The target is an XRE family transcriptional regulator from Burkholderiales.

Target sequence: MTRVIVNKPQPLEARFALERDRVQAAFGSRLREFRVAKQLTLEMLADRADLHANYVGAVERGERNLSLYNVWRIAHGLGVAPADLMQALPERETQA

Starting antibody Fv, numbered sequentially along each chain: VH: EVTLKESGPALVKPTQTLTLTCTFSGFSLSTSGETVGWIRQPPGKALEWLANIGSGVPDTYNPSLKNRLTISKDTSKNQVVLTMTNMDPVDTATYYCARSFSFTFDVWGQGTMVTVSS VL: DIQMTQSPSSLSASVGDRVTITCLASEDISKGLAWYQQKPGKAPKLLIYAADKLQSGVPSRFSGSGSGTDYTLTISSLQPEDFATYYCQQNDRTPVTFGGGTKVEIK

Backbone model:
């Protein structure tokens, strides 16, 4: 089905919005686990990743749907592979 | 349903090593980014974090305990083990294991009381 | 280490009252804060995470707010089952640290 876009994108359906929120929360939690375990502050990680500390904090809280590029920048700042940050992403739920 | 249960001795003499086991169900340390932490609470006092363990992230320890702590896991048995050396009467507390998500403890075991006395 | 200063240490209130508990961090913790409820002889129960997000299964009369160093737990209409001790906890840096607790007594 072709989506018609006029000045703004269509809202995500509620089922997909919940799915997106789960994915963002899982990524953010994994990111925070690494950062805190490596004894980095938000400011230190953000500086290494060339991002704003408020942005990194929002990602950790599951409030951002970040780009692939920003995943790569954050992984570089942590000194880990991008795949390490994505290990705990949830599987897609299917319901009969 | 997620559950955790602590097991170990109720009484330990000063200088002995305490070994506590957390047996859990309803999640795995190898799959969801979840971790397990240990927290203790002396009678009538505040909570104190001890250590966390997960998969693929560094183990973390409270530095105030000066290398007295070792945390390990057996993923196939859904168990986490905490070892604390050189026990002292000030270590008398209820010891909890808990599931951790982002260093937030969303499901706790019932706790096990450990008394350290001569 | 980040010290968490919780106030008041205790309070008494009536059923139906609005109760406010505060938690002050010694440094900015960027909303890395959780609230727990603990009843006598029981393990703590998570109420609020990330400063203002309600844990599943927790009644909506509980809410959290704050940013930076200053955080608040509010119980909008105190119920008899809310008699407990409440703890805040920062998770922005290791060692993760807890506040000293607030004991809420029902008049």

All structures and binding outcomes described here are computed predictions, and none comes from an experiment.

## Mutant 1

The starting design is the first reference. The mutations are VH valine 36 to leucine, VH phenylalanine 101 to glutamate and VL aspartate 92 to phenylalanine. VH Val36 has no stable target contact, VH Phe101 rests against target Ser29, and VL Asp92 in CDR-L3 forms salt bridges with target Arg32 and Arg35.

The combination is predicted to be severely damaging, and no reliable complex emerges. An aromatic ring may be a poor substitute for a small polar group beside these arginines, although its effect is not isolated.

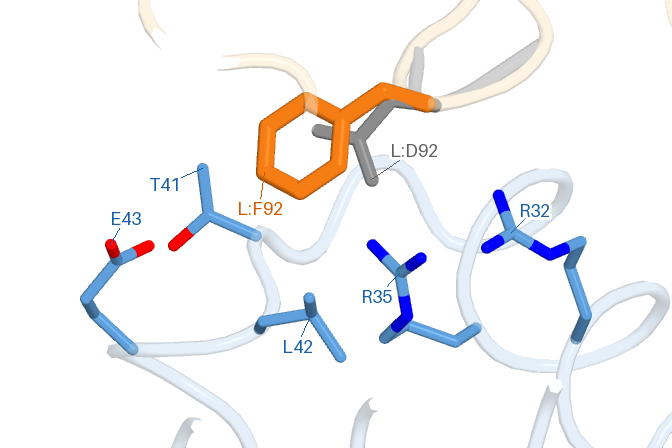
VL aspartate 92 to phenylalanine is overlaid on the reference pose near target Arg32 and Arg35, with the old side chain gray, the new one orange and target residues blue. These views use one predicted model apiece and draw its polar contacts as dashes; only those that persist from model to model count as bonds in the text.

## Mutant 2

This mutant changes VH glycine 33 to tryptophan, VH phenylalanine 101 to lysine and VL glycine 32 to tyrosine. The glycines graze target Ala88 and Arg32, respectively, while VH Phe101 lies against target Ser29.

It comes out behind in the prediction and cannot be placed with confidence. Large rings may not fit where the glycines sit.

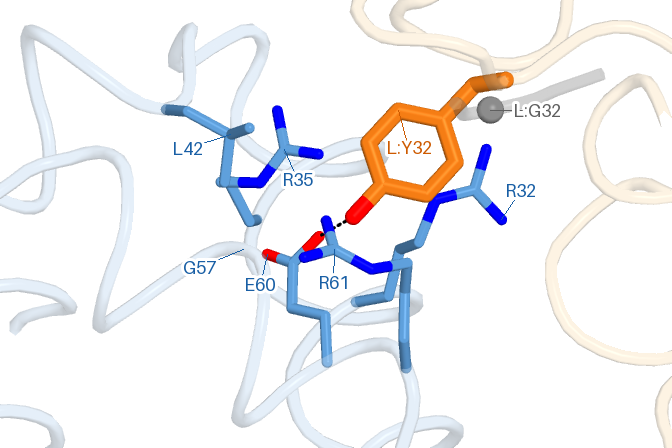
VL glycine 32 to tyrosine is shown with target Arg32, Glu60 and Arg61.

## Mutant 3

VH phenylalanine 101 to glutamate is combined with VL isoleucine 29 to aspartate and VL aspartate 92 to asparagine. VH Phe101 contacts target Ser29, VL Ile29 in CDR-L1 has no consistent partner, and VL Asp92 pairs with target Arg32 and Arg35.

The modelled interface improves greatly, and this mutant becomes the reference. VH Glu101 hydrogen-bonds to target Ser29. VL Asp29 adds a salt bridge and a backbone hydrogen bond to target Arg32, while VL Asn92 hydrogen-bonds to both arginines. Moving the negative charge while keeping a polar group at VL 92 may suit this basic patch, but no single mutation can be credited.

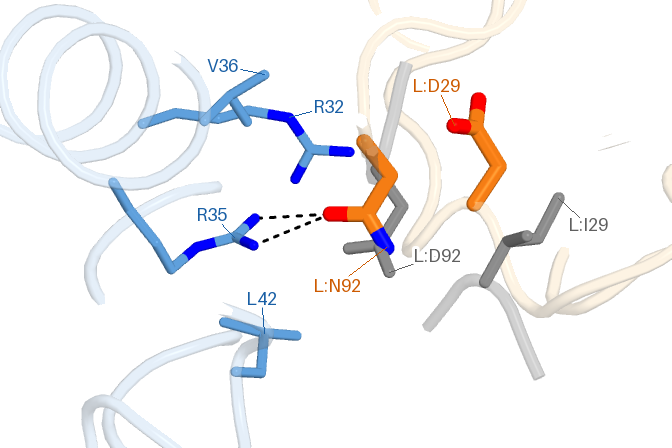
VL aspartate 92 to asparagine and isoleucine 29 to aspartate are shown with target Arg32 and Arg35.

## Mutant 4

Both mutations lie in VL: aspartate 29 to isoleucine and asparagine 91 to alanine. The old residues both engage target Arg32, VL Asp29 by a salt bridge and a backbone hydrogen bond, and VL Asn91 by hydrogen bonding and packing.

The prediction puts this mutant far behind, without a dependable binding orientation. Removing both polar side chains together may leave the arginine poorly held.

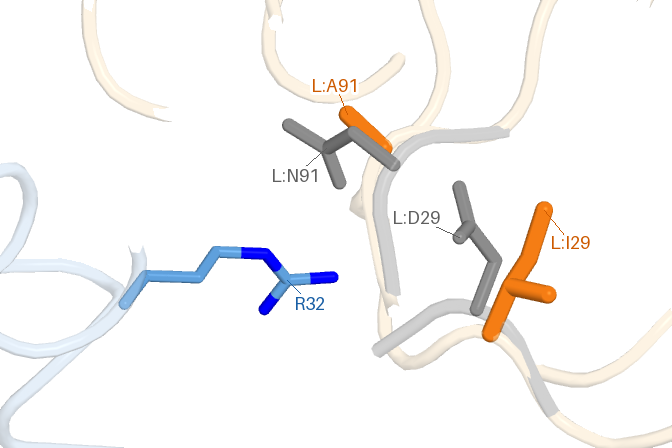
VL asparagine 91 to alanine and aspartate 29 to isoleucine are overlaid on the reference pose beside target Arg32.

## Mutant 5

CDR-H1 receives VH threonine 31 to lysine and threonine 35 to alanine, alongside VL serine 30 to glycine. The threonines lightly contact target Gln87 and Glu33, respectively, and VL Ser30 hydrogen-bonds to target Arg61.

These mutations are predicted to be highly damaging, and the bound geometry becomes uncertain. Losing the serine hydroxyl and loosening CDR-L1 is one possible cause.

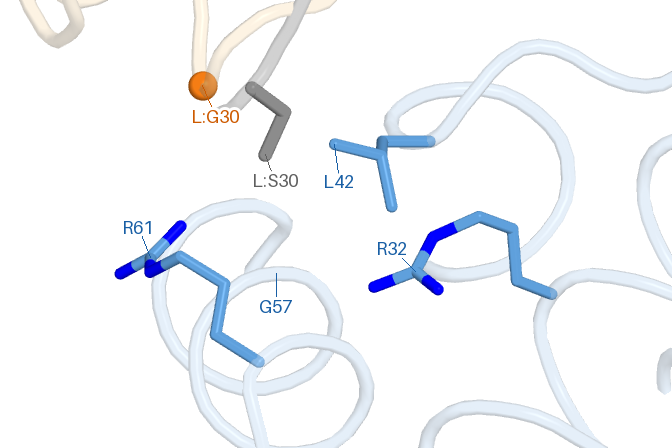
VL serine 30 to glycine is shown with target Arg32 and Arg61.

## Mutant 6

The mutations, all in VH, are glycine 33 to aspartate, serine 55 to asparagine and glycine 56 to aspartate. VH Gly33 skims target Arg30, Glu33 and Ala88. In CDR-H2, VH Ser55 makes a backbone hydrogen bond to target Arg30, and VH Gly56 just reaches target Phe34.

The modelled interface deteriorates sharply, leaving no trustworthy pose. The new carboxylates may be unwelcome near the target's acidic Glu33 and nonpolar Phe34.

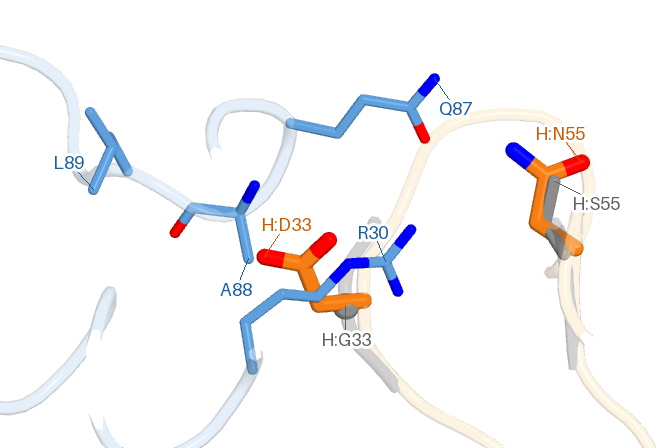
VH glycine 33 to aspartate and serine 55 to asparagine are overlaid on the reference pose near target Arg30, Gln87 and Ala88.

## Mutant 7

VH glycine 56 to valine is paired with VH threonine 104 to isoleucine. VH Gly56 has only marginal contact with target Phe34, and VH Thr104 in CDR-H3 has no persistent target contact.

The pair comes out far behind in the prediction. No reliable complex is obtained, and the sparse original contacts do not explain the loss.

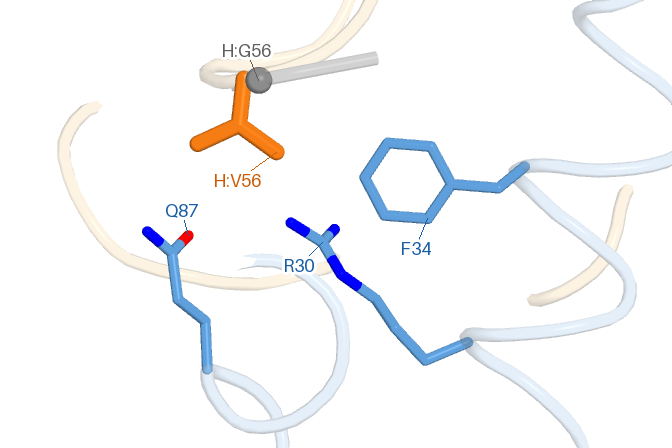
VH glycine 56 to valine is overlaid on the reference pose near target Arg30, Phe34 and Gln87.

## Mutant 8

Here a reversion, VH glutamate 101 to phenylalanine, accompanies VL threonine 94 to isoleucine. VH Glu101 hydrogen-bonds to target Ser29, and VL Thr94 in CDR-L3 sits against target Val36.

The combination is predicted to be advantageous and becomes the reference. VH Phe101 only brushes target Ser29 and Glu33, so the glutamate's hydrogen bond appears dispensable. VL Ile94 keeps the contact with target Val36 and plausibly offers it a better hydrophobic match, though either mutation could supply the gain.

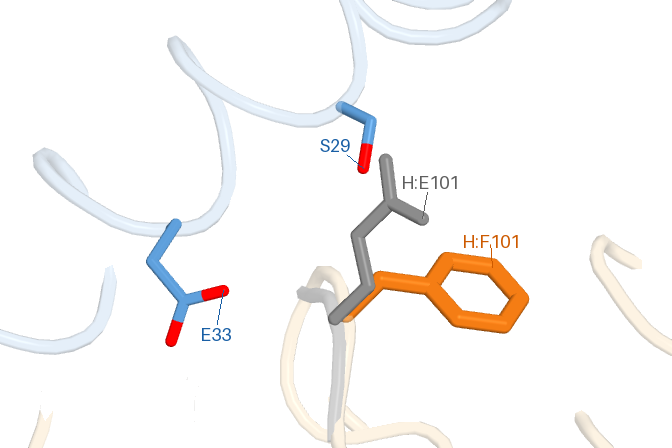
VH glutamate 101 to phenylalanine is shown with target Ser29 and Glu33.

## Mutant 9

The VL mutations are serine 30 to lysine, asparagine 91 to aspartate and asparagine 92 to aspartate. In the reference, VL Ser30 hydrogen-bonds to target Arg61, both asparagines to target Arg32, and VL Asn92 also to target Arg35.

The modelled interface deteriorates markedly. This happens despite new salt bridges from VL Lys30 to target Glu43, VL Asp91 to target Arg32, and VL Asp92 to target Arg32 and Arg35. The serine's bond is lost, as is the backbone bond from VL Asp29 to target Arg32. Crowding and desolvating carboxylates around one arginine may cost more than the ion pairs return.

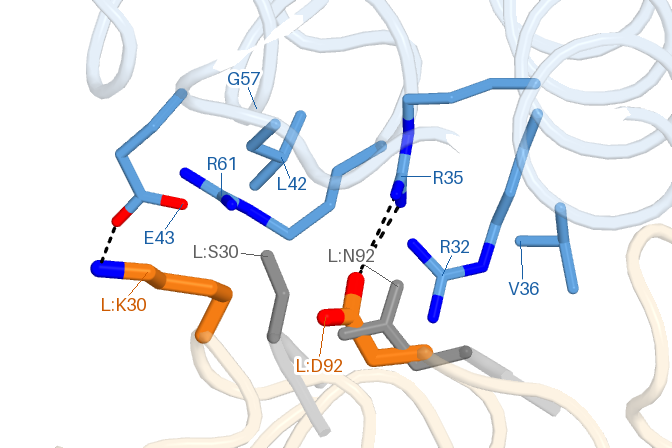
VL asparagine 92 to aspartate and serine 30 to lysine are shown with target Arg32, Arg35, Glu43 and Arg61.

## Mutant 10

This mutant carries VH threonine 31 to valine, asparagine 52 to glutamine and serine 102 to threonine. VH Thr31 has no stable partner, VH Asn52 grazes target Glu33, and VH Ser102 makes a backbone hydrogen bond to that glutamate.

The set is predicted to be tolerated, with no clear gain, so the reference stands. VH Gln52 hydrogen-bonds to target Glu33, and VH Thr102 bonds to the backbone of target Ser29, while VH Val31 remains unengaged. Threonine probably fits because it preserves a small hydroxyl-bearing side chain.

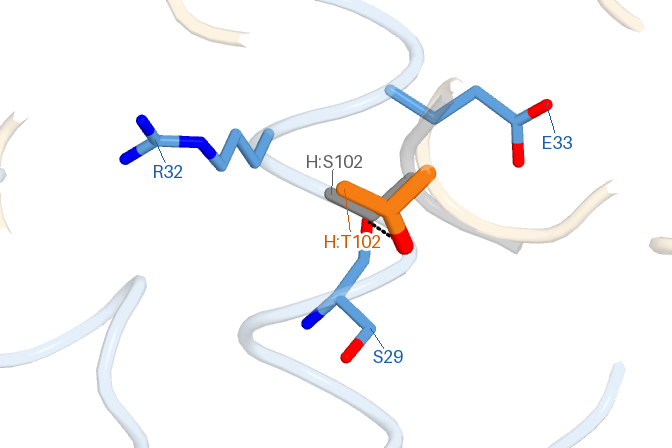
VH serine 102 to threonine is shown with target Ser29, Arg32 and Glu33.

## Mutant 11

VH serine 55 to aspartate is combined with VL lysine 53 to tyrosine. VH Ser55 has a backbone hydrogen bond to target Arg30, and VL Lys53 in CDR-L2 scarcely reaches target Arg61.

The mutant comes out about level in the prediction and is not carried forward. Both new residues make only glancing contacts, and VH Gly33 now supplies a backbone bond to target Arg30. That exchange may offset the lost bond.

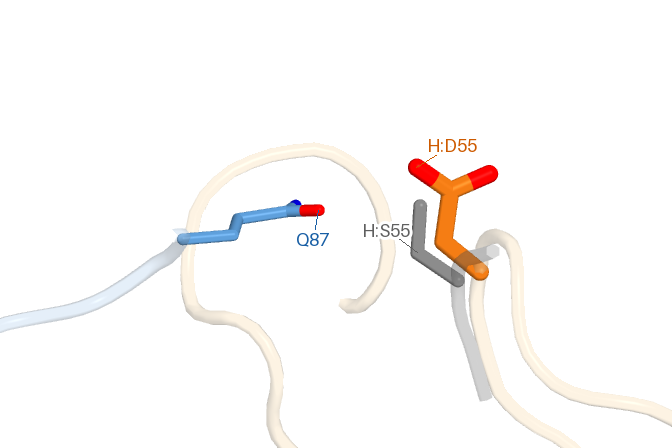
VH serine 55 to aspartate is shown with target Gln87.

## Mutant 12

VH glycine 56 to valine and threonine 104 to isoleucine are combined with VL aspartate 29 to isoleucine. VH Gly56 brushes target Phe34, VH Thr104 has no stable contact, and VL Asp29 holds target Arg32 through a salt bridge and a backbone hydrogen bond.

This mutant comes out ahead in the prediction and becomes the reference. VH Val56 packs against target Phe34 and Asp84, while VH Ile104 remains without a steady partner. VL Ile29 keeps the backbone bond to target Arg32, which gains hydrogen bonds from VL Ser30 and loses those from VL Asn91 and Asn92.

Added nonpolar packing may explain the gain. However, the same VH pair falls far behind in mutant 7, which differs at VH 101, VL 29 and VL 94, so its effect appears to depend on the surrounding sequence.

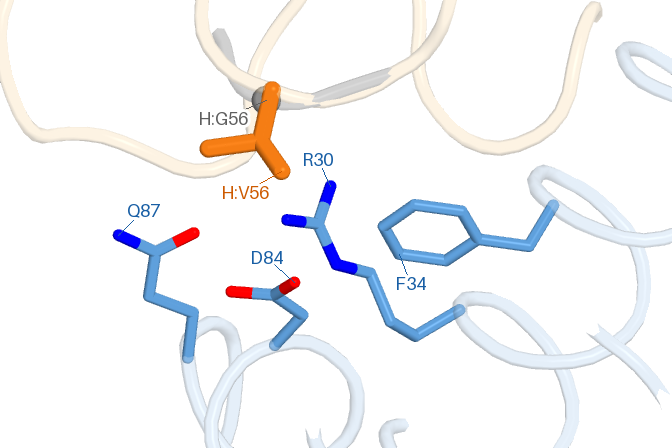
VH glycine 56 to valine is shown with target Phe34 and Asp84.

## Mutant 13

The mutations are VH threonine 35 to asparagine and VH phenylalanine 103 to leucine. VH Thr35 lightly touches target Glu33, while VH Phe103 in CDR-H3 covers the target's helical residues Glu33, Val36 and Ala37.

The modelled interface deteriorates. VH Asn35 gains a hydrogen bond to target Glu33, but VH Leu103 packs only against target Val36, and VL Asn92 loses its backbone bond to target Arg35. Leucine probably cannot replace the ring's broad contact with the helix.

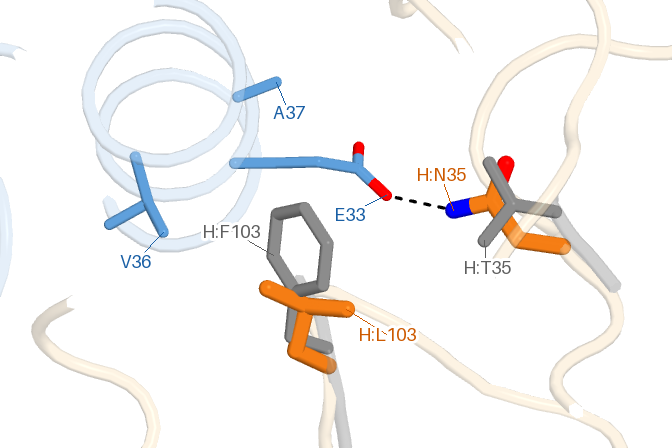
VH phenylalanine 103 to leucine and threonine 35 to asparagine are shown with target Glu33, Val36 and Ala37.

## Mutant 14

VH phenylalanine 103 to threonine accompanies VL glycine 32 to glutamate and VL arginine 93 to lysine. VH Phe103 spans target Glu33, Val36 and Ala37. VL Gly32 grazes target Arg32, and VL Arg93 skims target Val36 and Thr41.

Together the mutations are predicted to be severely damaging, and no convincing complex forms. Loss of the aromatic surface is a likely contributor, though a glutamate in place of glycine could also crowd the interface.

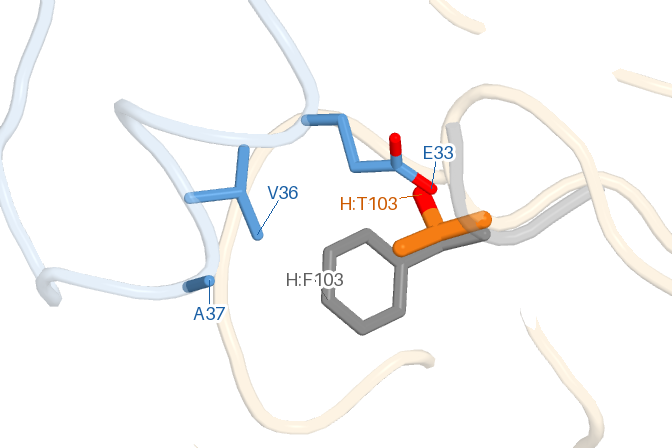
VH phenylalanine 103 to threonine is overlaid on the reference pose beside target Glu33, Val36 and Ala37.

## Mutant 15

This mutant changes VH proline 58 to isoleucine, serine 102 to glutamine and phenylalanine 103 to leucine. VH Pro58 rests on target Lys38, VH Ser102 hydrogen-bonds to target Glu33 and the Ser29 backbone, and VH Phe103 lies along the same helix.

It falls far behind in the prediction, with its placement unresolved. Glutamine may be too long for the serine's site, compounding the loss of the aromatic ring and of proline's rigidity.

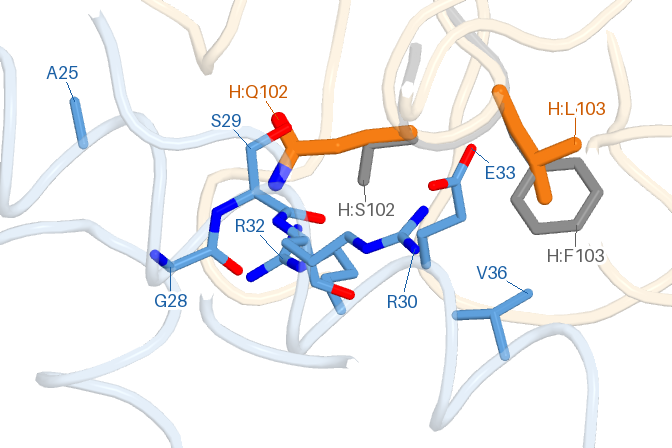
VH serine 102 to glutamine and phenylalanine 103 to leucine are overlaid on the reference pose near target Ser29, Glu33 and Val36.

## Mutant 16

VL asparagine 91 to aspartate is paired with VL arginine 93 to lysine. Both old residues make slight contacts, VL Asn91 with target Arg32 and Val36, and VL Arg93 with target Val36 and Thr41.

The modelled interface deteriorates greatly. VL Asp91 forms a salt bridge with target Arg32, and VL Lys93 only brushes target Val36. VL Asn92 gains a hydrogen bond to target Arg32 but loses its backbone bond to target Arg35. As in mutant 9, a charge at VL 91 may be costly to bury, although neither mutant isolates it.

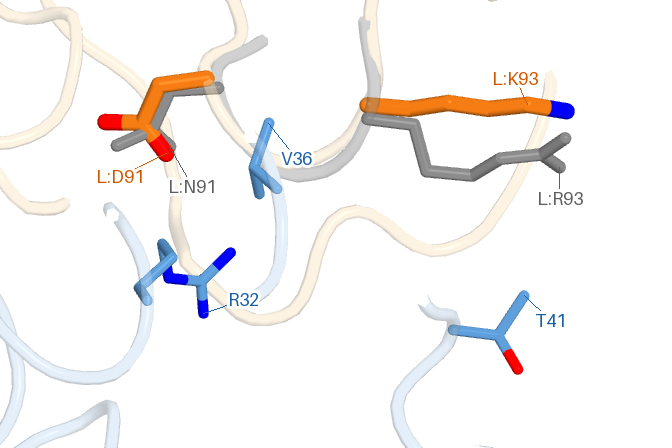
VL asparagine 91 to aspartate and arginine 93 to lysine are shown with target Arg32, Val36 and Thr41.

## Mutant 17

The mutations are VH valine 57 to leucine and VL isoleucine 94 to asparagine. VH Val57 sits against target Glu33 and Phe34, and VL Ile94 against target Val36 and Gln39.

The pair is predicted to be strongly damaging. VH Leu57 keeps the same partners, whereas VL Asn94 retains only target Gln39. Lost hydrophobic contact with target Val36 is a plausible cause, though a poorer fit of the larger leucine cannot be excluded.

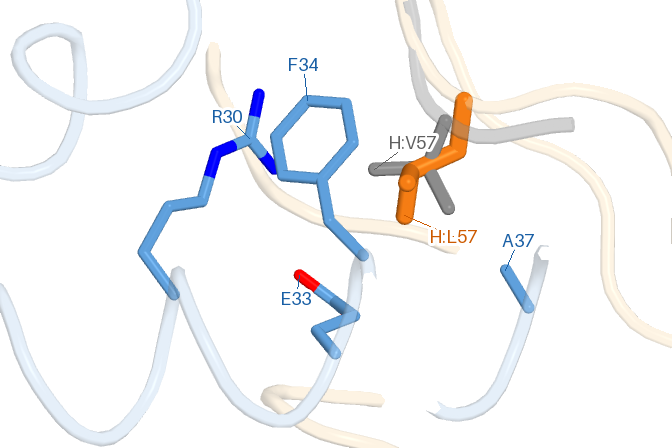
VH valine 57 to leucine is shown with target Glu33, Phe34 and Ala37.

## Mutant 18

VH proline 58 to isoleucine is combined with VL asparagine 92 to tyrosine. VH Pro58 contacts target Lys38, and VL Asn92 makes backbone and side-chain hydrogen bonds to target Arg35.

The mutant comes out far behind in the prediction and lacks a reliable bound structure. As in mutant 1, an aromatic ring at VL 92 may be too bulky, but the proline replacement shared with mutant 15 could also be responsible.

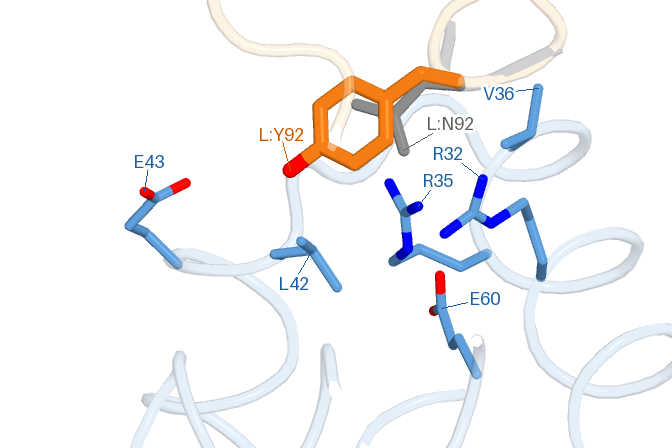
VL asparagine 92 to tyrosine is overlaid on the reference pose near target Arg32, Arg35 and Leu42.

## Final design and target preferences

Mutant 12 is the best design overall and is predicted to be far ahead of the start. Its net mutations are VH glycine 56 to valine, VH threonine 104 to isoleucine, VL aspartate 92 to asparagine and VL threonine 94 to isoleucine.

Final sequence: VH: EVTLKESGPALVKPTQTLTLTCTFSGFSLSTSGETVGWIRQPPGKALEWLANIGSVVPDTYNPSLKNRLTISKDTSKNQVVLTMTNMDPVDTATYYCARSFSFIFDVWGQGTMVTVSS VL: DIQMTQSPSSLSASVGDRVTITCLASEDISKGLAWYQQKPGKAPKLLIYAADKLQSGVPSRFSGSGSGTDYTLTISSLQPEDFATYYCQQNNRIPVTFGGGTKVEIK

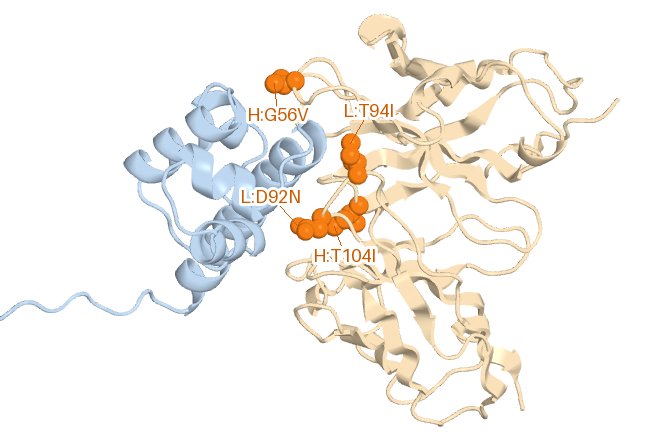
The whole final complex is shown with the target pale blue, the binder pale orange and the side chains that differ from the start as orange spheres.

The predictions favor nonpolar packing along the target helix from Glu33 to Lys38. An aromatic VH Phe103 covers target Glu33, Val36 and Ala37, while compact valines at VH 56 and 57 meet target Phe34, the former in a context-dependent way. VH Pro58 and Thr60 rest on target Lys38 and Ala37, and an aliphatic VL Ile94 reaches target Val36 and Gln39.

Around target Arg32, Arg35 and Arg61, the predictions favor hydrogen bonds from the CDR-L1 backbone and from small neutral residues, chiefly VL Ser30 and Asn92, with VL Lys31 packing alongside. A small hydroxyl-bearing residue at VH 102 likewise suits target Ser29.

Because every mutant combines mutations, the features to avoid remain inferences: aspartate at VL 91, aromatic bulk at VL 92, asparagine at VL 94, smaller side chains at VH 103, and replacement of VH Gly33, VH Pro58 or VL Gly32. On this arginine-rich surface, extra salt bridges do not reliably improve predicted binding.